# Side-chain swaps in a nanobody against a lichenan-specific enzyme IIB

The nanobody covered a surface formed by two helices, the loop and strand beside them, and both ends of the target chain. This surface offered small nonpolar side chains, scattered charges and exposed backbone. The target was the lichenan-specific phosphotransferase enzyme IIB component from Bacillales.

Target sequence: MNILLVCAGGISTSILEKSIRDAFGPERADWKVEAHPVDQLEALIDDFDVVLLGPQIRHKLRAVEKTCAAKGKPCEVIDSRDYALSKGDKVLKRAIELAGA

Starting nanobody: QVQLVESGGALVQPGGSLRLSCAASGFTVSTSYMRWYRQAPGKEREWVAYINGRTGYISYEDSVKGRFTISRDDARNTVYLQMNSLKPEDTAVYYCAKRRLDSNHRVEMSWGQGTQVTVSS

Predicted structure:
Amino acid sequence: MNILLVCAGGISTSILEKSIRDAFGPERADWKVEAHPVDQLEALIDDFDVVLLGPQIRHKLRAVEKTCAAKGKPCEVIDSRDYALSKGDKVLKRAIELAGA
Amino acid sequence: QVQLVESGGALVQPGGSLRLSCAASGFTVSTSYMRWYRQAPGKEREWVAYINGRTGYISYEDSVKGRFTISRDDARNTVYLQMNSLKPEDTAVYYCAKRRLDSNHRVEMSWGQGTQVTVSS
Repeated sequence: MNILLVCAGGISTSILEKSIRDAFGPERADWKVEAHPVDQLEALIDDFDVVLLGPQIRHKLRAVEKTCAAKGKPCEVIDSRDYALSKGDKVLKRAIELAGA
Repeated sequence: QVQLVESGGALVQPGGSLRLSCAASGFTVSTSYMRWYRQAPGKEREWVAYINGRTGYISYEDSVKGRFTISRDDARNTVYLQMNSLKPEDTAVYYCAKRRLDSNHRVEMSWGQGTQVTVSS
């Protein structure tokens, strides 16, 4: 499972990224999560299974969803509370659900 | 088990219309990302249309915009592709598709058997 977080850039996304990675546990050591600026989406999307948007770029959801649809990848905006509180376990659970949606 | 059964493919003249159906079982279309793909002879399978089952957001490949409409009937657990103003280049086998996770959390695409659409000039 490879999770791409797209963001406007910034430290707060790194904190969530680490929190998600910590939630993987030892049996999922080959999973990855990476945060990147949203303008790198097209270059990176093939390497990932699911795309999550930071809430600060919610206004870009339509464009991101179009790119993801063309590649068969699901995408969703991260819940604003889970983002703000760095609820990596909740974001990971949602990413897993989304990956099979 | 995820199953997808397409129907409605036929031979039609240019400018004609068809509606394809995708009957789904083993999952709920209203909580899934449902997709149509097509594969023309000698070409790779290409994406055609997408509906986010949860939000209703819809997107189309540029060459079919304005001619094709994806929709769903949640009560029948079925997805449709209404195809109008058909052209010879729309000739293909059409597949509906849904993602699934295997037991190792690997992402796979579940495909139907496909339905043939032929637009003869």

All structures were modeled, so every effect on binding is a prediction rather than a measurement. Each variant was made from, and compared with, the best design so far, called the template. Every swap was in the binder, within its antigen-binding loops CDR1, CDR2 and CDR3.

## p.Asn52Arg

Asn52 in CDR2 formed a hydrogen bond with target Glu65. Swapping it for arginine reduced predicted binding, and the starting design remained the template. The variant could not be placed reliably on the target. Although arginine can pair with glutamate, it may have been too long for a space that suited asparagine.

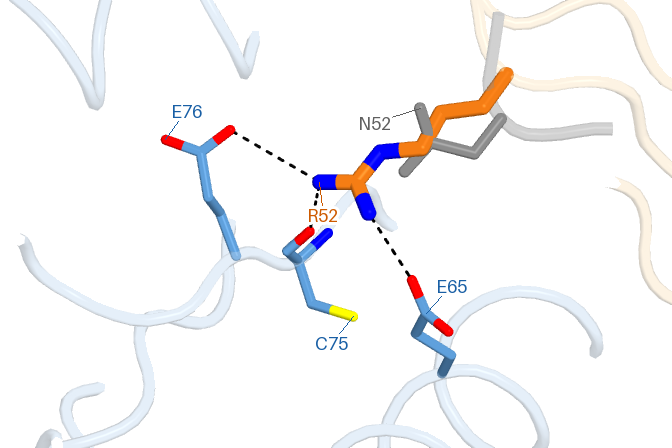
The p.Asn52Arg swap near target Glu65, Cys75 and Glu76, with the old side chain gray, the new one orange and target residues blue. In every panel, a dashed line is a polar contact in that particular model; only those that persist from model to model count as bonds in the text.

## p.His105Asn

In CDR3, His105 rested against target Trp31. With asparagine there, predicted binding improved, and this variant became the template. Asn105 still lay against Trp31, so the contacts alone did not explain the gain. A smaller polar side chain may have fitted more easily beside the indole ring.

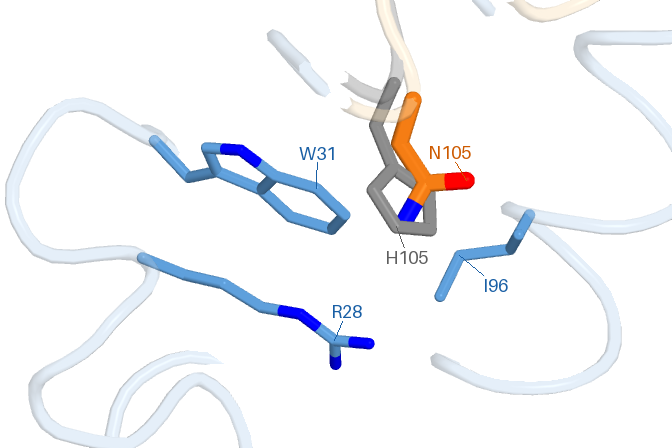
The p.His105Asn swap beside target Arg28, Trp31 and Ile96.

## p.Ser32Val and p.Val107Lys

Ser32 in CDR1 grazed target Ala101, while Val107 in CDR3 packed against target Asp49. Introducing valine and lysine, respectively, had a strongly negative predicted effect. No dependable model of the complex emerged. Lysine might have fitted poorly in valine's compact space despite the nearby acid, but neither swap was tested alone.

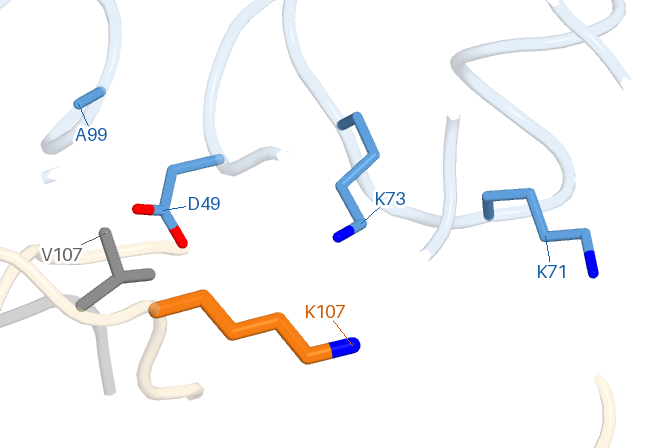
The p.Val107Lys swap, overlaid on the template's pose, near target Asp49, Lys71, Lys73 and Ala99.

## p.Thr31Met and p.Arg35Asn

Both swaps fell in CDR1, where Thr31 lightly touched target Ala101 and Arg35 donated a hydrogen bond to the backbone of target Gly72. Predicted binding was greatly reduced, and the binder's placement became uncertain. Asparagine was plausibly too short to reach that backbone, although the bulkier methionine could also have contributed.

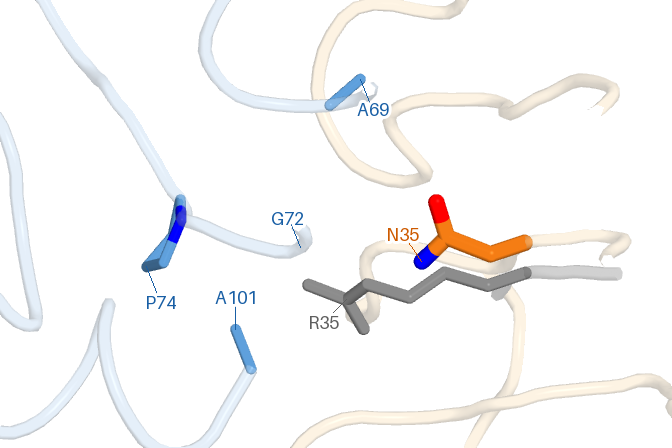
The p.Arg35Asn swap with target Ala69, Gly72, Pro74 and Ala101.

## p.Arg35Tyr and p.Ser59Gly

Tyrosine replaced Arg35, the partner of target Gly72, and glycine replaced Ser59 in CDR2, which brushed target Lys66 and Ala69. The predicted effect was negative.

Tyr35 packed against target Ala69, while Gly59 made no lasting contact. In the binder's framework, Tyr37 gained hydrogen bonds to the target backbone at Ala69 and Gly72, and Trp47 met target Lys66. However, binder Arg99 lost its bonds to target Asp49 and Gly72, and binder Leu101 left target Ile96. The new contacts apparently did not repay the losses at position 35 and in CDR3.

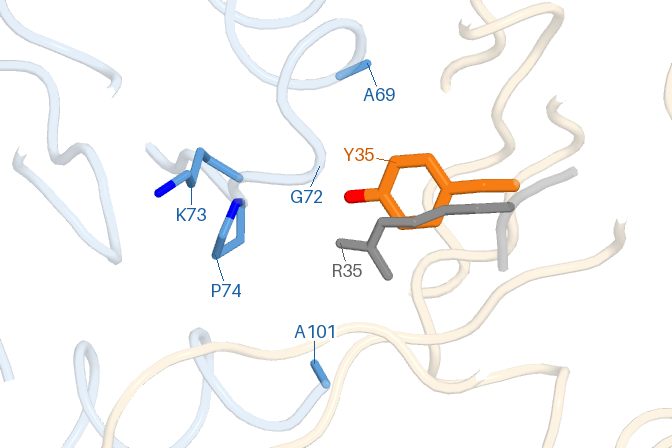
The p.Arg35Tyr swap among target Ala69, Gly72, Lys73 and Pro74.

## p.Asn105Gly and p.Glu108Thr

Within CDR3, Asn105 leaned on target Trp31, whereas Glu108 had no persistent target partner. Changing them to glycine and threonine reduced predicted binding. Gly105 formed a backbone-to-backbone hydrogen bond with target Met1 but no longer packed against Trp31, and binder Leu101 lost contact with target Gly100. Thr108 remained unengaged. Lost packing or a looser loop could explain the result, though an indirect effect of Thr108 was also possible.

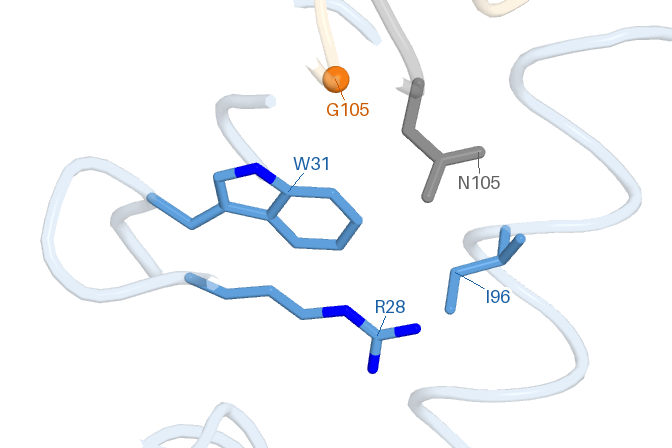
The p.Asn105Gly swap near target Arg28, Trp31 and Ile96.

## p.Tyr50Ala

Tyr50 in CDR2 lay across Glu65 and Ala69 on a target helix and hydrogen-bonded to Glu65. Trimming it to alanine greatly reduced predicted binding.

Ala50 scarcely reached target Ala69. Farther away, binder Tyr33 lost its packing against target Leu98 and its backbone bond with target Ala101, and binder Leu101 parted from target Ile96. Because this swap stood alone, it suggested that the tyrosine both gripped the helix and helped seat the rest of the interface.

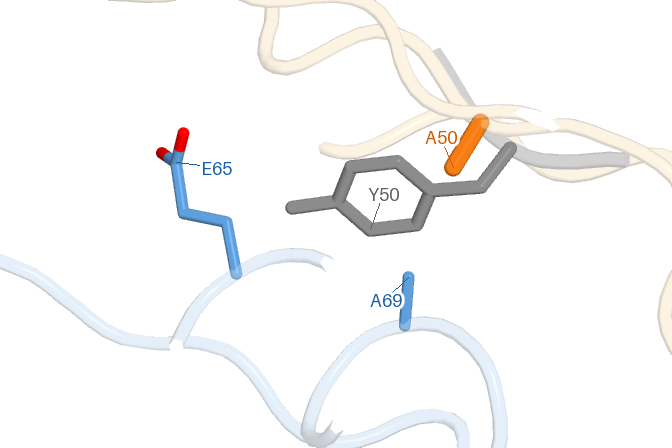
The p.Tyr50Ala swap facing target Glu65 and Ala69.

## p.Arg35Ser

Here serine replaced Arg35, which bonded to the backbone of target Gly72, with no accompanying swap. Predicted binding was reduced. Ser35 made no consistent contact with the target. Serine can donate a hydrogen bond, so the likely shortcoming was reach.

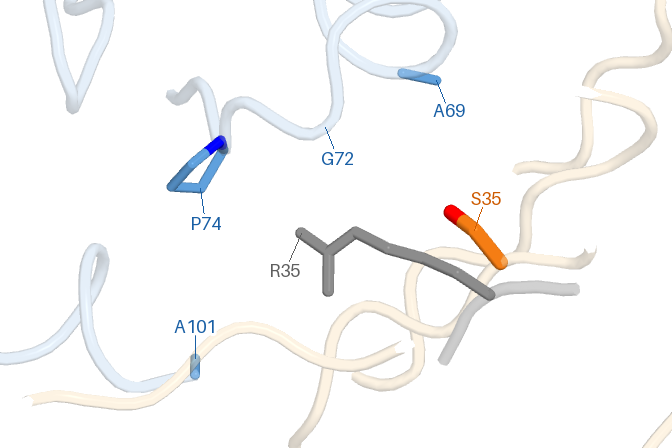
The p.Arg35Ser swap near target Ala69, Gly72, Pro74 and Ala101.

## p.Ser32Gly and p.Arg99Leu

Arg99 in CDR3 hydrogen-bonded to the target backbone at Asp49, Gly72 and Ala99 and rested on target Pro74. It became leucine, while Ser32, at the edge of target Ala101, became glycine. The predicted effect was strongly negative, and modeling gave no trustworthy arrangement. Leucine's side chain cannot form hydrogen bonds, a likely cost, while glycine may have loosened CDR1.

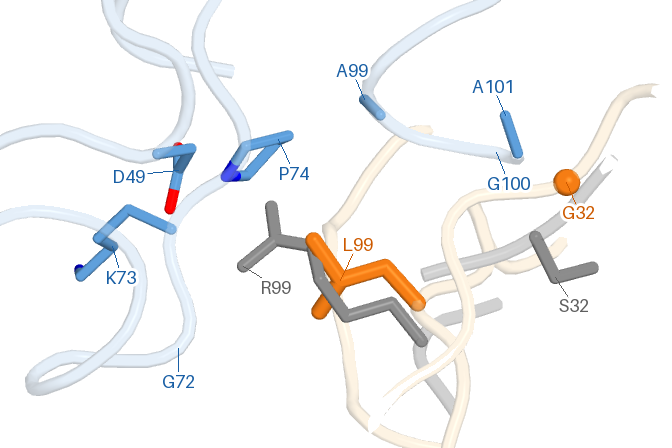
The p.Arg99Leu and p.Ser32Gly swaps with target Asp49, Gly72, Pro74, Ala99 and Ala101.

## p.Arg99Asp and p.Val107Phe

Binder Arg99 and Val107 both contacted target Asp49, the former through a bond to its backbone and the latter by packing. With aspartate and phenylalanine in their places, predicted binding was sharply reduced. The new contacts could not be assigned. Aspartate may have been repelled by Asp49 and nearby backbone carbonyls, and phenylalanine may have crowded the same patch.

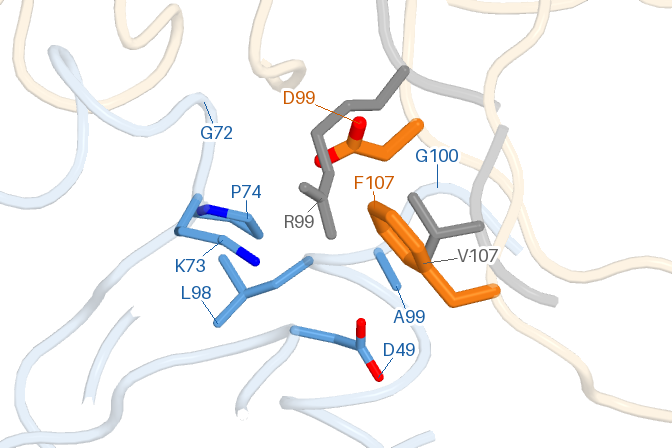
The p.Arg99Asp and p.Val107Phe swaps beside target Asp49, Gly72, Pro74 and Ala99.

## p.Lys98Tyr and p.Arg99Tyr

Lys98 in CDR3 bonded to the backbone of target Gly100, near the backbone groups held by binder Arg99. Turning both into tyrosine had a large negative predicted effect. The variant found no convincing position on the target. Adjacent aromatic rings were perhaps too bulky and rigid to reproduce those polar contacts.

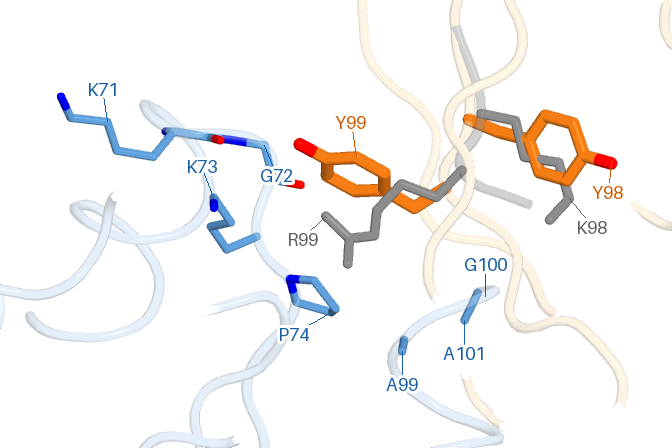
The p.Lys98Tyr and p.Arg99Tyr swaps, overlaid on the template's pose, near target Gly72, Pro74, Ala99 and Gly100.

## p.Lys98Leu and p.Leu101Phe

Binder Lys98 and Leu101 met the end of the target's last helix, with the lysine bonding to Gly100 and the leucine nestling among target Met1, Ile96, Ala99 and Gly100. Predicted binding was much reduced by the paired swaps, and the complex was poorly defined. Leucine at 98 removed a positive donor of the kind that suits a helix's carboxyl end, and phenylalanine may have been too large at 101. Either could have been responsible.

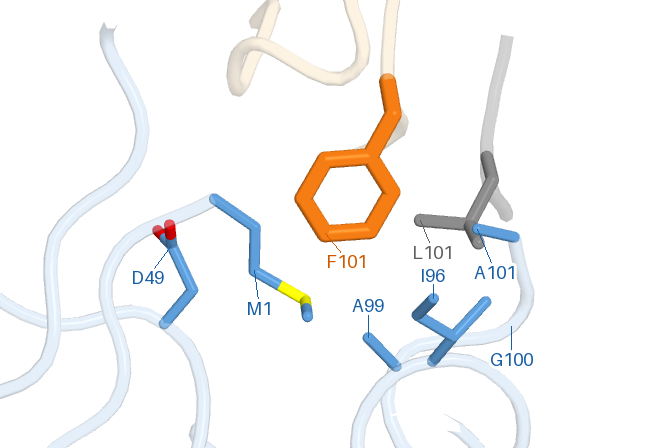
The p.Leu101Phe swap among target Met1, Ile96, Ala99 and Gly100.

## p.Tyr33Leu and p.Arg99Leu

Tyr33 in CDR1 packed against target Pro74, Leu98 and Ala101 and hydrogen-bonded to the target backbone at Cys75 and Ala101. Both it and binder Arg99, which also touched Pro74, became leucine. This greatly reduced predicted binding and left the binding geometry unresolved. Losing side-chain donors probably mattered, but p.Arg99Leu had already appeared in a strongly negative pair, so the cost of p.Tyr33Leu remained unknown.

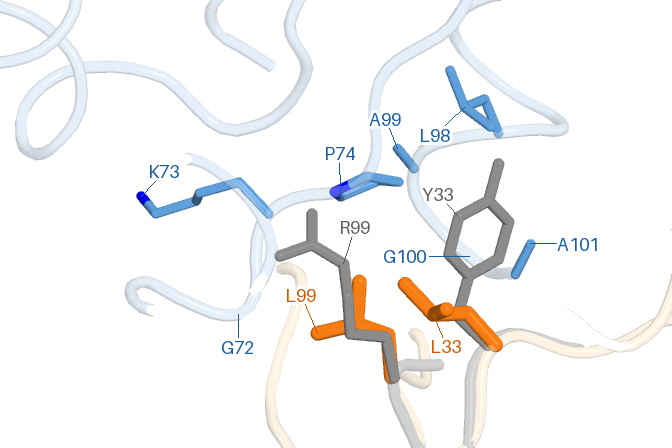
The p.Tyr33Leu and p.Arg99Leu swaps, overlaid on the template's pose, with target Gly72, Pro74, Leu98 and Ala101.

## p.Tyr50Val and p.Lys98Val

Valine replaced both Tyr50, which covered target Glu65 and Ala69, and Lys98, which bonded to target Gly100. A strongly negative predicted effect followed, with no reliable picture of the interface. As with alanine, removing the ring and hydroxyl at position 50 may have sufficed, leaving the contribution of Val98 unclear.

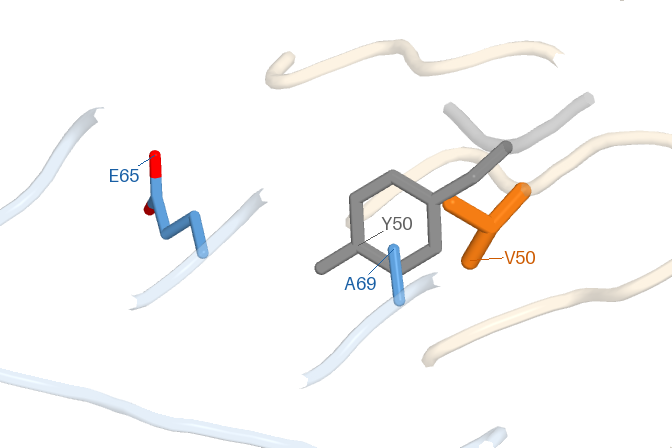
The p.Tyr50Val swap opposite target Glu65 and Ala69.

## p.Tyr57Asp and p.Lys98Ile

Tyr57 in CDR2 lay against target Arg62 and Glu65 and bonded to the Arg62 backbone. It became aspartate, while Lys98, the partner of target Gly100, became isoleucine. Predicted binding was greatly reduced, and the binder's orientation was uncertain. Aspartate probably sacrificed packing while bringing a negative charge toward Glu65, and isoleucine offered no side-chain donor. Their effects could not be separated.

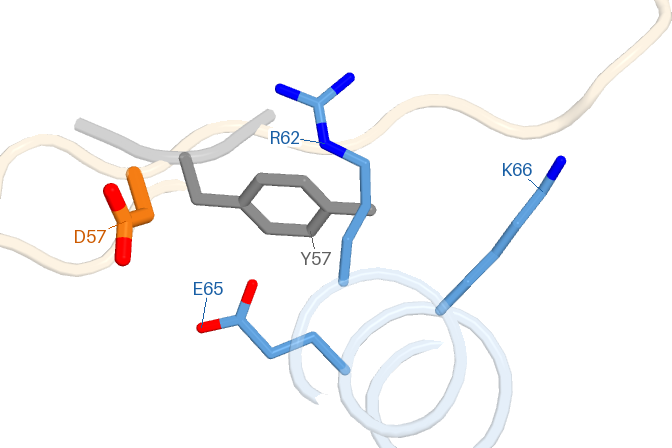
The p.Tyr57Asp swap beside target Arg62, Glu65 and Lys66.

## p.Arg35His and p.Tyr50Lys

Binder Arg35 reached target Gly72, and binder Tyr50 engaged target Glu65 and Ala69. For histidine and lysine at these positions, the predicted effect was strongly negative. No credible complex was obtained. Histidine may have lacked arginine's reach, and lysine, although opposite in charge to Glu65, lacked tyrosine's flat packing surface.

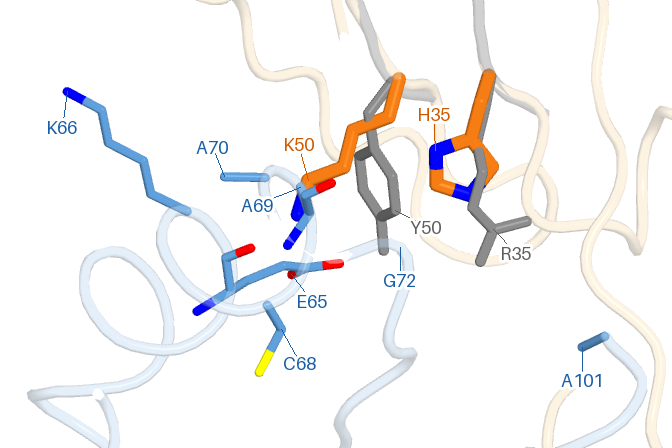
The p.Arg35His and p.Tyr50Lys swaps, overlaid on the template's pose, near target Glu65, Ala69 and Gly72.

## p.Arg99Asn and p.Leu101Ile

Asparagine replaced Arg99, which touched target Pro74 and bonded to the target backbone at Asp49, Gly72 and Ala99. Isoleucine replaced Leu101, which sat among target Met1, Ile96, Ala99 and Gly100. Predicted binding was greatly improved, and the variant became the template.

Asn99 kept the Gly72 bond and Pro74 packing but gave up the other bonds, while Ile101 kept leucine's partners except Ile96. Binder Arg35 shifted its bonding from Gly72 to the backbone of target Ala69 and Lys73, and binder Asn105 gained a backbone-to-backbone bond with target Met1. Unlike leucine, aspartate or tyrosine, asparagine was both compact and a side-chain donor, which may have let its neighbors settle more favorably. Isoleucine's different branching could also have helped, so the gain belonged to the pair.

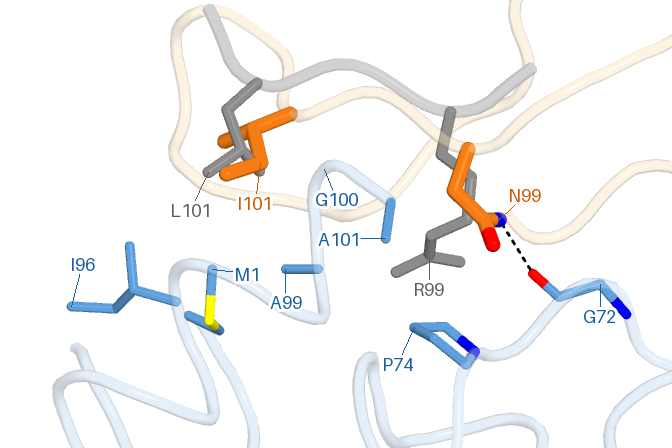
The p.Arg99Asn and p.Leu101Ile swaps with target Met1, Gly72, Pro74, Ile96, Ala99 and Gly100.

## The design with p.Arg99Asn, p.Leu101Ile and p.His105Asn

The best design of the series carried these three CDR3 swaps, and its predicted binding was greatly improved over the start.

Final nanobody: QVQLVESGGALVQPGGSLRLSCAASGFTVSTSYMRWYRQAPGKEREWVAYINGRTGYISYEDSVKGRFTISRDDARNTVYLQMNSLKPEDTAVYYCAKNRIDSNNRVEMSWGQGTQVTVSS

Its interface was modeled with confidence. Binder Arg35 bonded to the target backbone at Cys68, Ala69 and Lys73. Salt bridges joined binder Arg54, Asp62 and Arg106 to target Glu76, Lys66 and Asp49, respectively. Like charges nevertheless remained close, with binder Arg54 near target Arg94 and binder Lys65 near target Lys66.

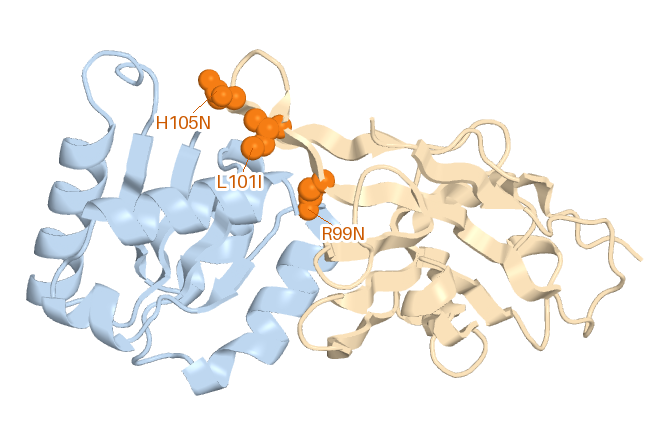
The whole final complex, with the target pale blue, the binder pale orange and side chains that differ from the start shown as orange spheres.

## What the target wanted from a binder

The predictions favored aromatic packing combined with hydrogen bonds to exposed target backbone. Single swaps gave the clearest support for binder Tyr50 against target Glu65 and Ala69, the long donor Arg35 reaching the backbone around target Gly72, the short Asn52 beside target Glu65, and asparagine over histidine at binder position 105 against target Trp31.

Paired swaps favored a compact, neutral donor at binder position 99 together with isoleucine at 101. With less certainty, they supported keeping binder Tyr33 and Tyr57 for packing, Lys98 as a donor to target Gly100, and the small Val107 beside target Asp49.

The models argued against shortening binder Tyr50 or Arg35, and against combinations that put nonpolar or aromatic side chains at 98 and 99, aspartate at 57 or 99, or phenylalanine at 101 or 107. A positive charge near a target acid was not enough by itself: the predictions favored side chains whose length, shape and hydrogen bonding all suited the site.